The starting design is an antibody Fv set against an ABM domain-containing protein.

Target sequence: MSVALMWEARAEAGRGPELLDWARAQALEPPPVRRETFRAPQDRVLVITWWDAPYEAEVPELPAPPPELVSRPPHRWRFEPAD

Starting design: VH: DVQLQESGPSLVKPSQTLSLTCSVTGDSIRIYIWSWIRKFPGNRLEYMGYVTYDGRTKYNPSLKSRISITRDTSKNQYYLDLNSVTTEDTATYYCANASGDYWGQGTLVTVSA VL: DIVLTQSPATLSVTPGNSVSLSCRASQSVRSYFHWYQQKSHESPRLLIKYASFRASGIPSRFRGRGRGTRFRLSINSVETEDFGMYFCQQIGKFPYTFGGGTKLEIK

The two are predicted to dock like this:
């Protein structure tokens, strides 16, 4: 049983590196079985966490960033393995 | 299928270091989180700590700085070292994955002079 | 540390009857909560993960429920292979503490 959580946020213009550092600093307890952080153009940051948990299970999630750091609320989606 | 197996000494003298190995088959320890748990006489379970896929560790504060969990991904093994043991460390030691789906058989370690 | 208090300490039951085991946490662990069975000379066997989800291969007679500080494990129509120890575990706040156990024994 596994579930992947996508967390994606967009920083205020030019603050992408600060958002990346903030996202990397967020501890999750219990920890995911795997965690990956990505950056993209237009000050975007993506964090994917994998969990050995049922799809419906409540698992730790990254919080919303400080409001002044982002241009919008983070996008959050839940996925299960297709393969 | 994932299988875990503990190995190491069954008897350790006080003040020595207790060293155990968990051998994992059926999946790579480079993925997931791996833990050590012990069961004392009288059915009390204690979560000792874990090591993550990228090698980070977290240890139960009750063990202070006595505990170390390490791994060797080339051998697909992870390890427990517990230093300065006393008779109160006598327990059955288990390795397990963090989700609790897979446990080793357990190994009884007696600390006695 | 979060203290888990299991009750009762011992449950005597005739096979075919149903039972409910309780576990109370000293503070909220949301649904970050597991149940294990352990028979003599065996390793713990995960029964319920995240409060209410049966682990792989666990019969439907086992059902978990609860959230926050109060959790229950129900066993409908207890079978002879169900006798043994039952432990709860929280995984909401490290260290991931266990309850003291409930012994399920034949009446």
């Amino acid at each position: 049983m596994s579930v992947a959580l996508m967390w994606e946020a967009r920083a205020e213009a030019g603050r992408g590196p600060e958002l990346l550092d903030w996202a990397r600093a967020q501890a999750l307890e219990p920890p995911p079985v795997r965690r990956e952080t990505f950056r993209a153009p237009q000050d975007r940051v993506l964090v994917i966490t994998w969990w050995d948990a049922p799809y419906e299970a409540e698992v730790p999630e990254l919080p919303a960033p400080p409001p002044e750091l982002v241009s919008r609320p983070p996008h959050r989606w839940r996925f299960e393995p297709a393969d | 299928d994932v299988q875990l197996q503990e190995s190491g000494p069954s008897l350790v003298k006080p003040s020595q270091t207790l060293s155990l190995t968990c051998s994992v088959t059926g999946d790579s320890i480079r993925i997931y989180i791996w833990s050590w748990i012990r069961k004392f006489p009288g059915n009390r379970l204690e979560y000792m700590g874990y090591v993550t896929y990228d090698g980070r560790t977290k240890y139960n504060p009750s063990l202070k700085s006595r505990i170390s969990i390490t791994r060797d991904t080339s051998k697909n093994q992870y390890y427990l070292d517990l230093n300065s043991v006393t008779t109160e460390d006598t327990a059955t030691y288990y390795c397990a994955n963090a989700s609790g789906d897979y446990w080793g058989q357990g190994t009884l370690v007696t600390v006695s002079a | 540390d979060i203290v888990l208090t299991q009750s009762p300490a011992t449950l005597s039951v005739t096979p075919g009857n149903s039972v409910s085991l309780s576990c109370r946490a000293s503070q909220s662990v949301r649904s970050y909560f597991h149940w294990y069975q352990q028979k003599s000379h065996e390793s713990p066997r995960l029964l319920i993960k995240y409060a209410s989800f049966r682990a792989s291969g666990i019969p439907s007679r086992f059902r978990g429920r609860g959230r926050g500080t109060r959790f229950r494990l129900s066993i409908n129509s207890v079978e002879t292979e169900d006798f043994g120890m039952y432990f709860c575990q929280q995984i909401g706040k490290f260290p991931y503490t266990f309850g003291g156990g409930t012994k399920l024994e034949i009446k």

Binder residues carry H: or L: for the heavy or light chain and are numbered sequentially along each chain; target residues have no prefix. All structures and binding outcomes here are computed predictions, not measurements.

The heavy chain covers the target's loop residue P31 and the strand from V33 to R35, while H:K58 pairs with E29 and H:S99 hydrogen-bonds to D52. The light chain lays aromatic rings on P30 and along the loop from A53 to P60, and its basic residues meet D52 and E58. Each variant is compared with the template, the best design so far.

## Variant 1: L:Y50K and L:F94H

Together, L:Y50K and L:F94H are a large predicted loss for binding. In the template, L:Y50 of CDR-L2 lies against A53, P54, A57 and V59, whereas L:F94 only grazes E29. The variant cannot be placed reliably on the target. Putting a charge on that nonpolar patch is the likelier cause, though neither change is tested alone.

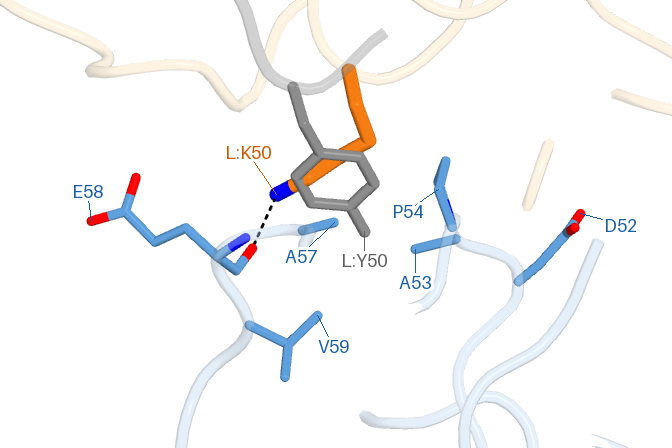
L:Y50K near D52, A53, P54 and A57 to V59, with the old side chain gray, the new one orange and target residues blue. Dashes in these pictures mark polar contacts in a single prediction; the text follows the consensus of the predictions, so the two can differ.

## Variant 2: H:Y32F and H:Y50R

The H:Y32F, H:Y50R variant brings no predicted gain or loss, and the template stays. The tyrosines rest on V33 and P31, respectively. H:F32 now just brushes V33 and D52, and H:R50 brushes E29 and P31. Arginine's long chain and its charge near E29 may offset the looser packing.

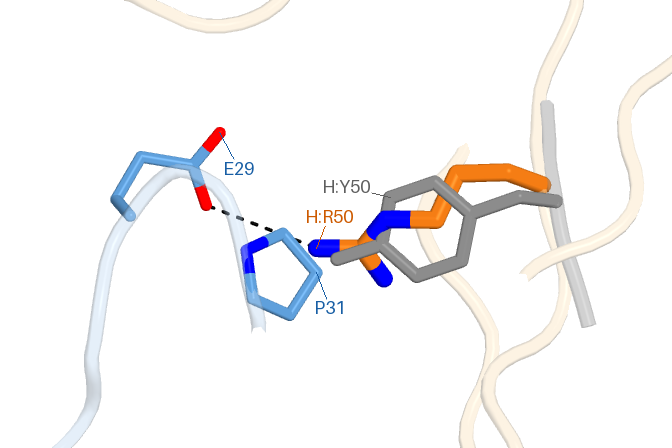
H:Y50R beside E29 and P31.

## Variant 3: H:Y50V and L:Y32N

For H:Y50V with L:Y32N, the predicted verdict is strongly destabilizing for binding. One change removes a ring from P31; the other removes the CDR-L1 ring that spans P30, E58, V59 and P60. No dependable pose emerges, plausibly because the shorter side chains cannot cover these proline-rich surfaces.

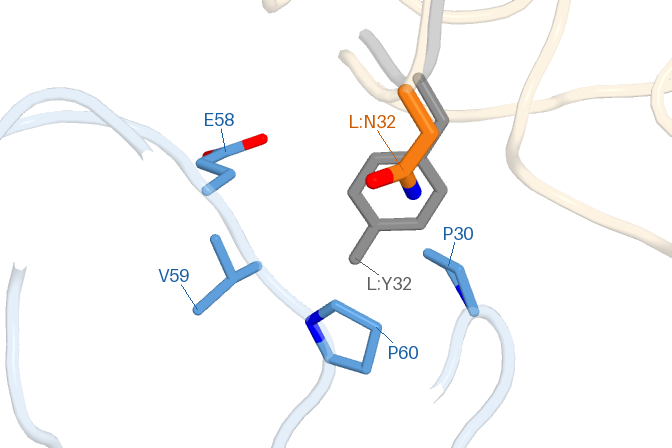
L:Y32N among P30, E58, V59 and P60.

## Variant 4: H:S99R

H:S99R is a large loss for predicted binding. The CDR-H3 serine sits against D52 and hydrogen-bonds to it. Arginine might seem a natural partner for aspartate, yet the modelled pose becomes uncertain. There is probably too little room, and L:K49 already supplies D52 with a countercharge.

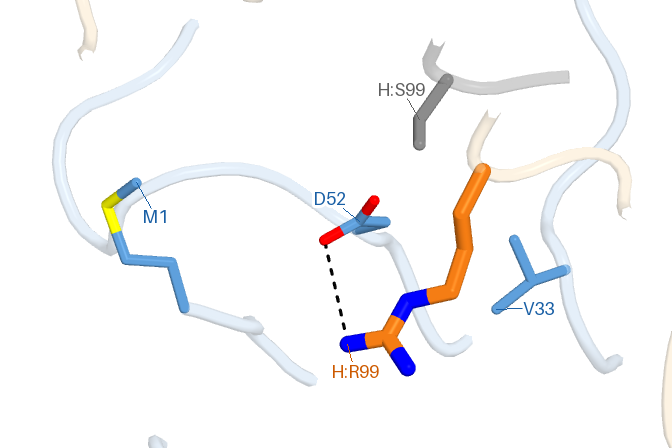
H:S99R with M1, V33 and D52.

## Variant 5: H:D101H and L:R30S

The H:D101H, L:R30S variant is expected to bind worse and is dropped. The first change removes a negative charge close to D52, which should in principle help. The second removes an arginine that lies against E58 and forms a salt bridge with it. Losing that pairing may outweigh any relief, but the pose is too uncertain to tell.

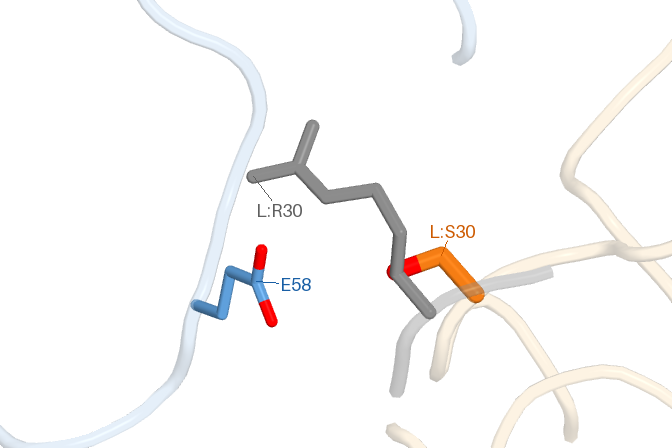
L:R30S next to E58.

## Variant 6: H:S99G and L:Y32K

Combining H:S99G with L:Y32K is predicted to destabilize binding. Glycine gives up the hydrogen bond to D52, and lysine keeps only P60 from the surface the tyrosine covered. Contacts from H:I33 to V33, L:R30 to E58 and L:F53 to A57 also lapse. Either change could be responsible, and the lysine finds no salt bridge despite the acids nearby.

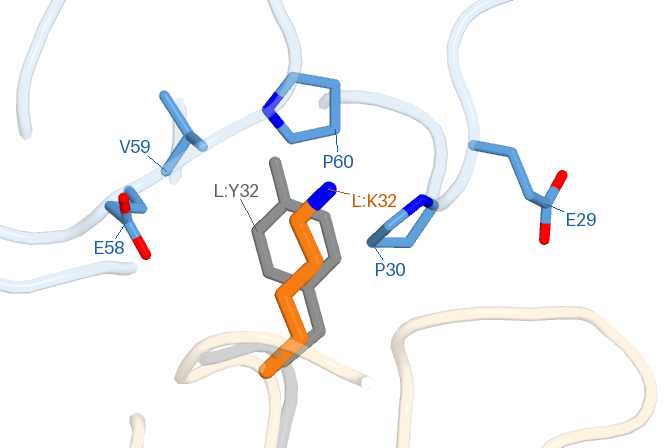
L:Y32K with E29, P30 and E58 to P60.

## Variant 7: H:Y50V

H:Y50V alone is a predicted loss for binding. Valine in this CDR-H2 position no longer reaches P31. The light chain picks up contacts at E29, P30 and D52, but H:Y53 loses its hydrogen bond to the R35 backbone, and packing on V33 and E58 lessens. The larger loss in variant 3 suggests that L:Y32N does harm of its own.

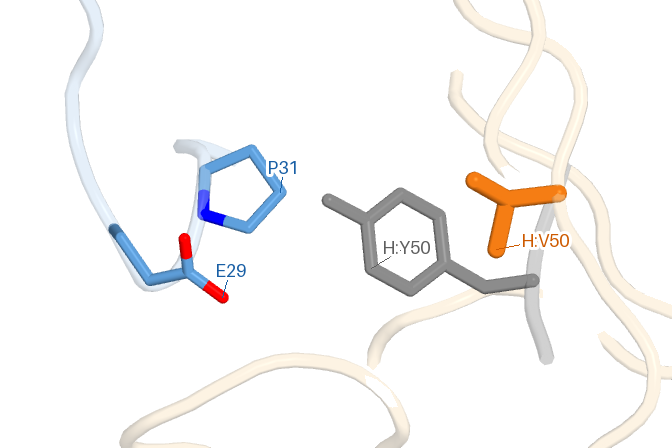
H:Y50V beside E29 and P31.

## Variant 8: H:Y50S

The H:Y50S variant is also modelled as a weaker binder and set aside. Serine, like valine, falls short of P31, and similar shifts follow: the light chain gains at E29 and P30 while packing on V33 and E58 declines. Since short side chains cost binding whether polar or not, and arginine is tolerated in variant 2, reach appears to matter here.

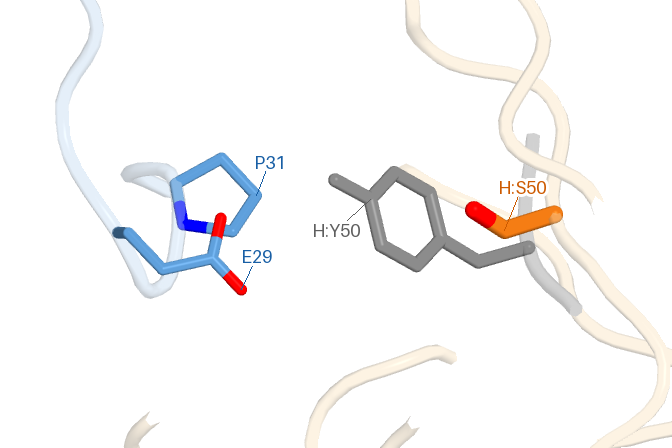
H:Y50S beside E29 and P31.

## Variant 9: H:I33V and H:A98L

For H:I33V with H:A98L, the prediction is stabilizing for binding, and this variant becomes the template. The trimmed CDR-H1 residue keeps P31 but releases the target's V33. In CDR-H3, leucine reaches P31 where alanine made no lasting contact. H:T52 also settles on P31, and L:I91 on P30. Fuller nonpolar enclosure of the prolines probably explains the gain, which belongs to the pair.

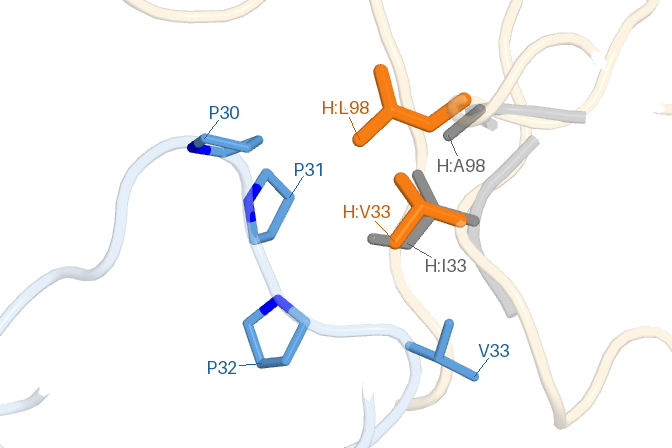
H:I33V and H:A98L around the target's P30 to V33.

## Variant 10: H:V33A and H:Y53K

H:V33A with H:Y53K is a large predicted loss for binding. Alanine lets go of P31. The CDR-H2 tyrosine lies along the target's V33, R34 and R35 and hydrogen-bonds to the R35 backbone; lysine retains only R34 and adds a salt bridge to E36. That new ion pair seemingly cannot repay the packing lost at both positions.

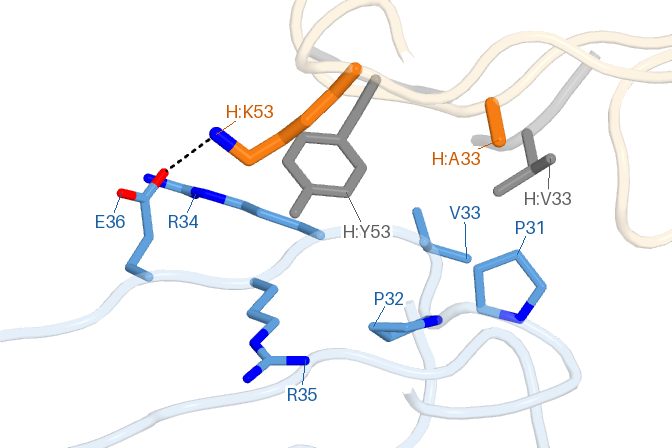
H:Y53K and H:V33A along the target's P31 to E36.

## Variant 11: L:Y96M

The L:Y96M variant is predicted to bind less well and is dropped. The CDR-L3 tyrosine presses against E29 and P30, which methionine only skims. A flat, rigid ring probably fits here better than a flexible chain.

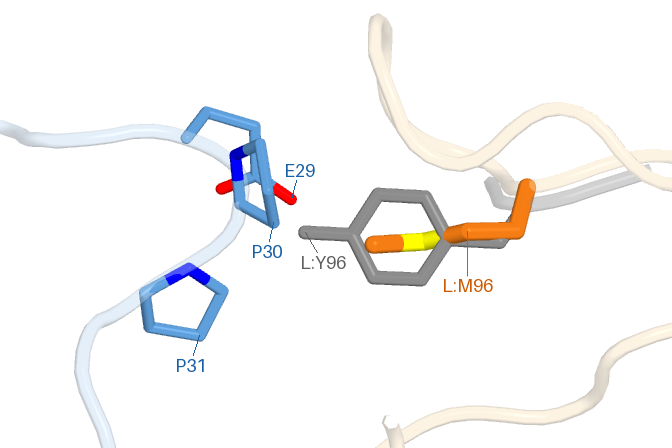
L:Y96M near E29, P30 and P31.

## Variant 12: H:T52F and L:Y96W

Pairing H:T52F with L:Y96W is computed to be destabilizing for binding. Phenylalanine stays on P31, as threonine did, while tryptophan hydrogen-bonds to E29 and covers P30 and P31. New contacts form at R34 and V33, but H:V33 leaves P31 and L:Y50 leaves A57. The contacts do not clearly explain the loss, although the larger rings may crowd the site.

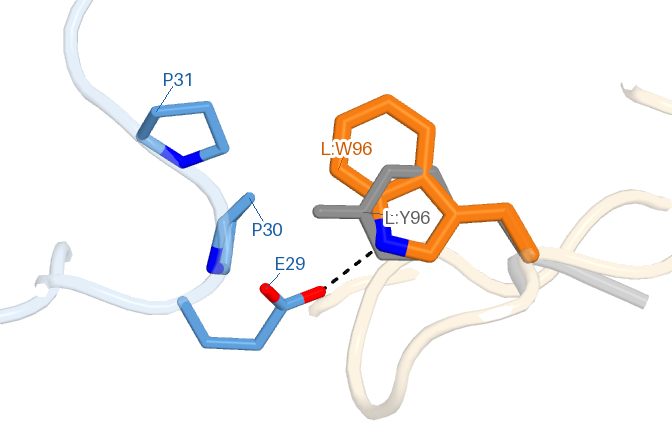
L:Y96W near E29, P30 and P31.

## Variant 13: H:T52I

H:T52I is a predicted gain for binding and enters the template. This CDR-H2 residue still touches P31, but isoleucine keeps threonine's branched shape while replacing its hydroxyl with hydrocarbon, which likely suits the proline ring better. H:Y53 now also covers P32, and H:Y32 forms a backbone-to-backbone hydrogen bond with the target's V33.

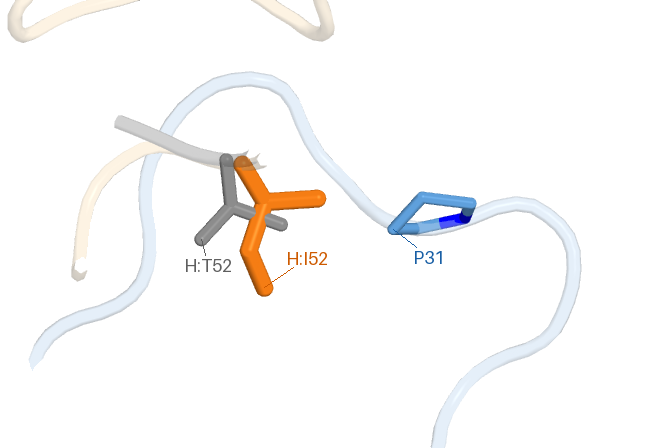
H:T52I against P31.

## Variant 14: H:I31F and L:F53Y

The H:I31F, L:F53Y variant is expected to bind far worse and is discarded. In CDR-H1, a light touch on V33 gives way to packing on R34. In CDR-L2, tyrosine keeps P54 but loses E56 and A57. H:Y53 gains a hydrogen bond to the P32 backbone, but the backbone bond to V33 breaks, and L:K49 and L:Y50 both leave P54. The added bulk may unseat both chains, with neither change isolated.

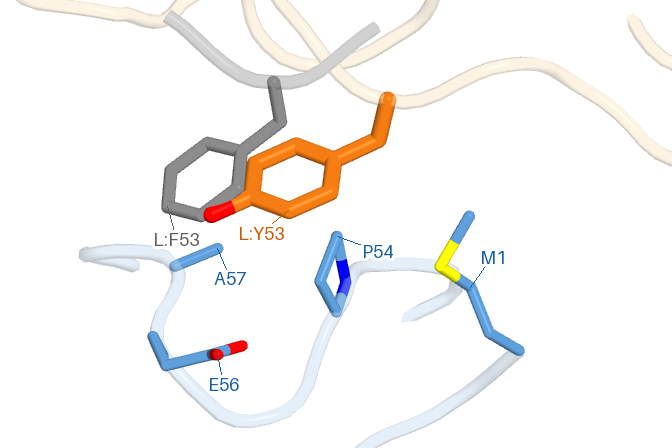
L:F53Y with M1, P54, E56 and A57.

## Variant 15: L:Y32R and L:Y50F

For L:Y32R with L:Y50F, the predicted verdict is destabilizing for binding. Arginine trades the ring's packing on P30 and E58 to P60 for a hydrogen bond to the E58 backbone. Phenylalanine holds A53 and P54, but both it and L:F53 lose A57. Every replacement of L:Y32 accompanies a loss, which suggests that its ring matters, though none is made alone.

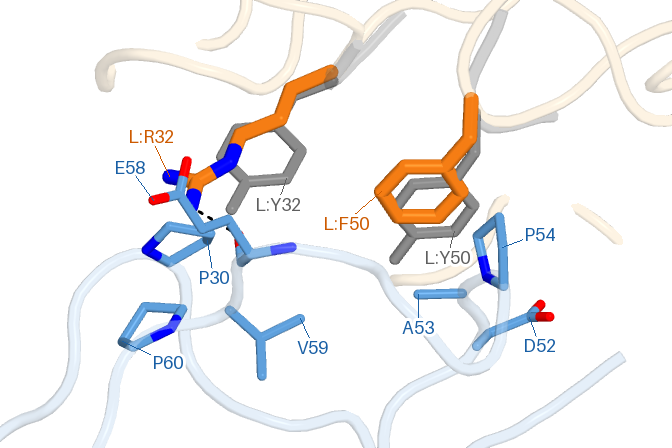
L:Y50F and L:Y32R near P30, D52 to P54 and E58 to P60, with the old binder laid onto the new pose.

## Variant 16: H:Y32G and L:I91F

H:Y32G with L:I91F is a predicted gain for binding, and both changes are kept. Glycine preserves the backbone hydrogen bond to V33, and H:I31 takes over the packing there. In CDR-L3, phenylalanine replaces isoleucine on P30, while L:Y96 leaves P30 and L:Y32 leaves E58. A ring against the proline may help, as may a closer approach to the strand; the pair does not separate these effects.

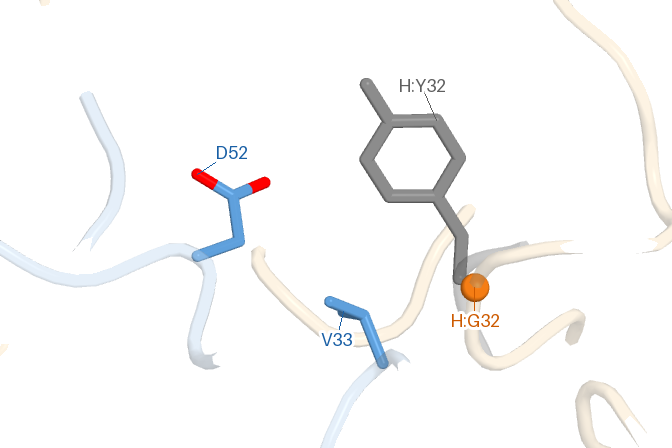
H:Y32G near the target's V33 and D52.

## What the target favors

The best design carries H:Y32G, H:I33V, H:T52I, H:A98L and L:I91F. It is predicted to bind far better than the starting design, with a confidently modelled interface.

Final design: VH: DVQLQESGPSLVKPSQTLSLTCSVTGDSIRIGVWSWIRKFPGNRLEYMGYVIYDGRTKYNPSLKSRISITRDTSKNQYYLDLNSVTTEDTATYYCANLSGDYWGQGTLVTVSA VL: DIVLTQSPATLSVTPGNSVSLSCRASQSVRSYFHWYQQKSHESPRLLIKYASFRASGIPSRFRGRGRGTRFRLSINSVETEDFGMYFCQQFGKFPYTFGGGTKLEIK

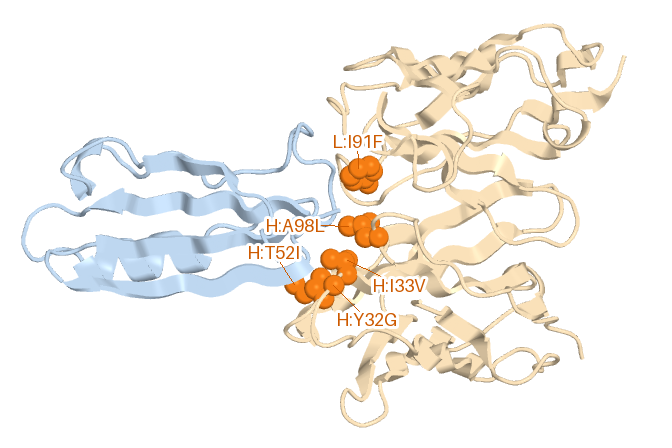
The final complex, with the target pale blue, the binder pale orange and side chains that differ from the start as orange spheres.

The predictions favor a close nonpolar enclosure for P30 and P31. Medium aliphatic residues at H:33, H:52 and H:98 surround P31, together with a long side chain such as tyrosine at H:50, and rings at L:32 and L:91 cover P30. Tyrosine at H:53 suits the strand, and H:32 appears to serve through its backbone. The loop from A53 to P60 favors the original aromatics at L:32, L:50 and L:53.

Among the acids, D52 favors a small hydrogen-bonding residue at H:99, and E29 a tyrosine at L:96. The best design also retains the salt bridges of H:K58 to E29, L:K49 to D52, and L:R30 and L:R67 to E58, though none is tested alone.

The predictions argue against shortening H:50, placing arginine at H:99 or replacing the L:96 ring with a flexible chain. Paired changes also caution against trading the rings at H:53, L:32 and L:50 for charges, or adding bulk where the fit is already close.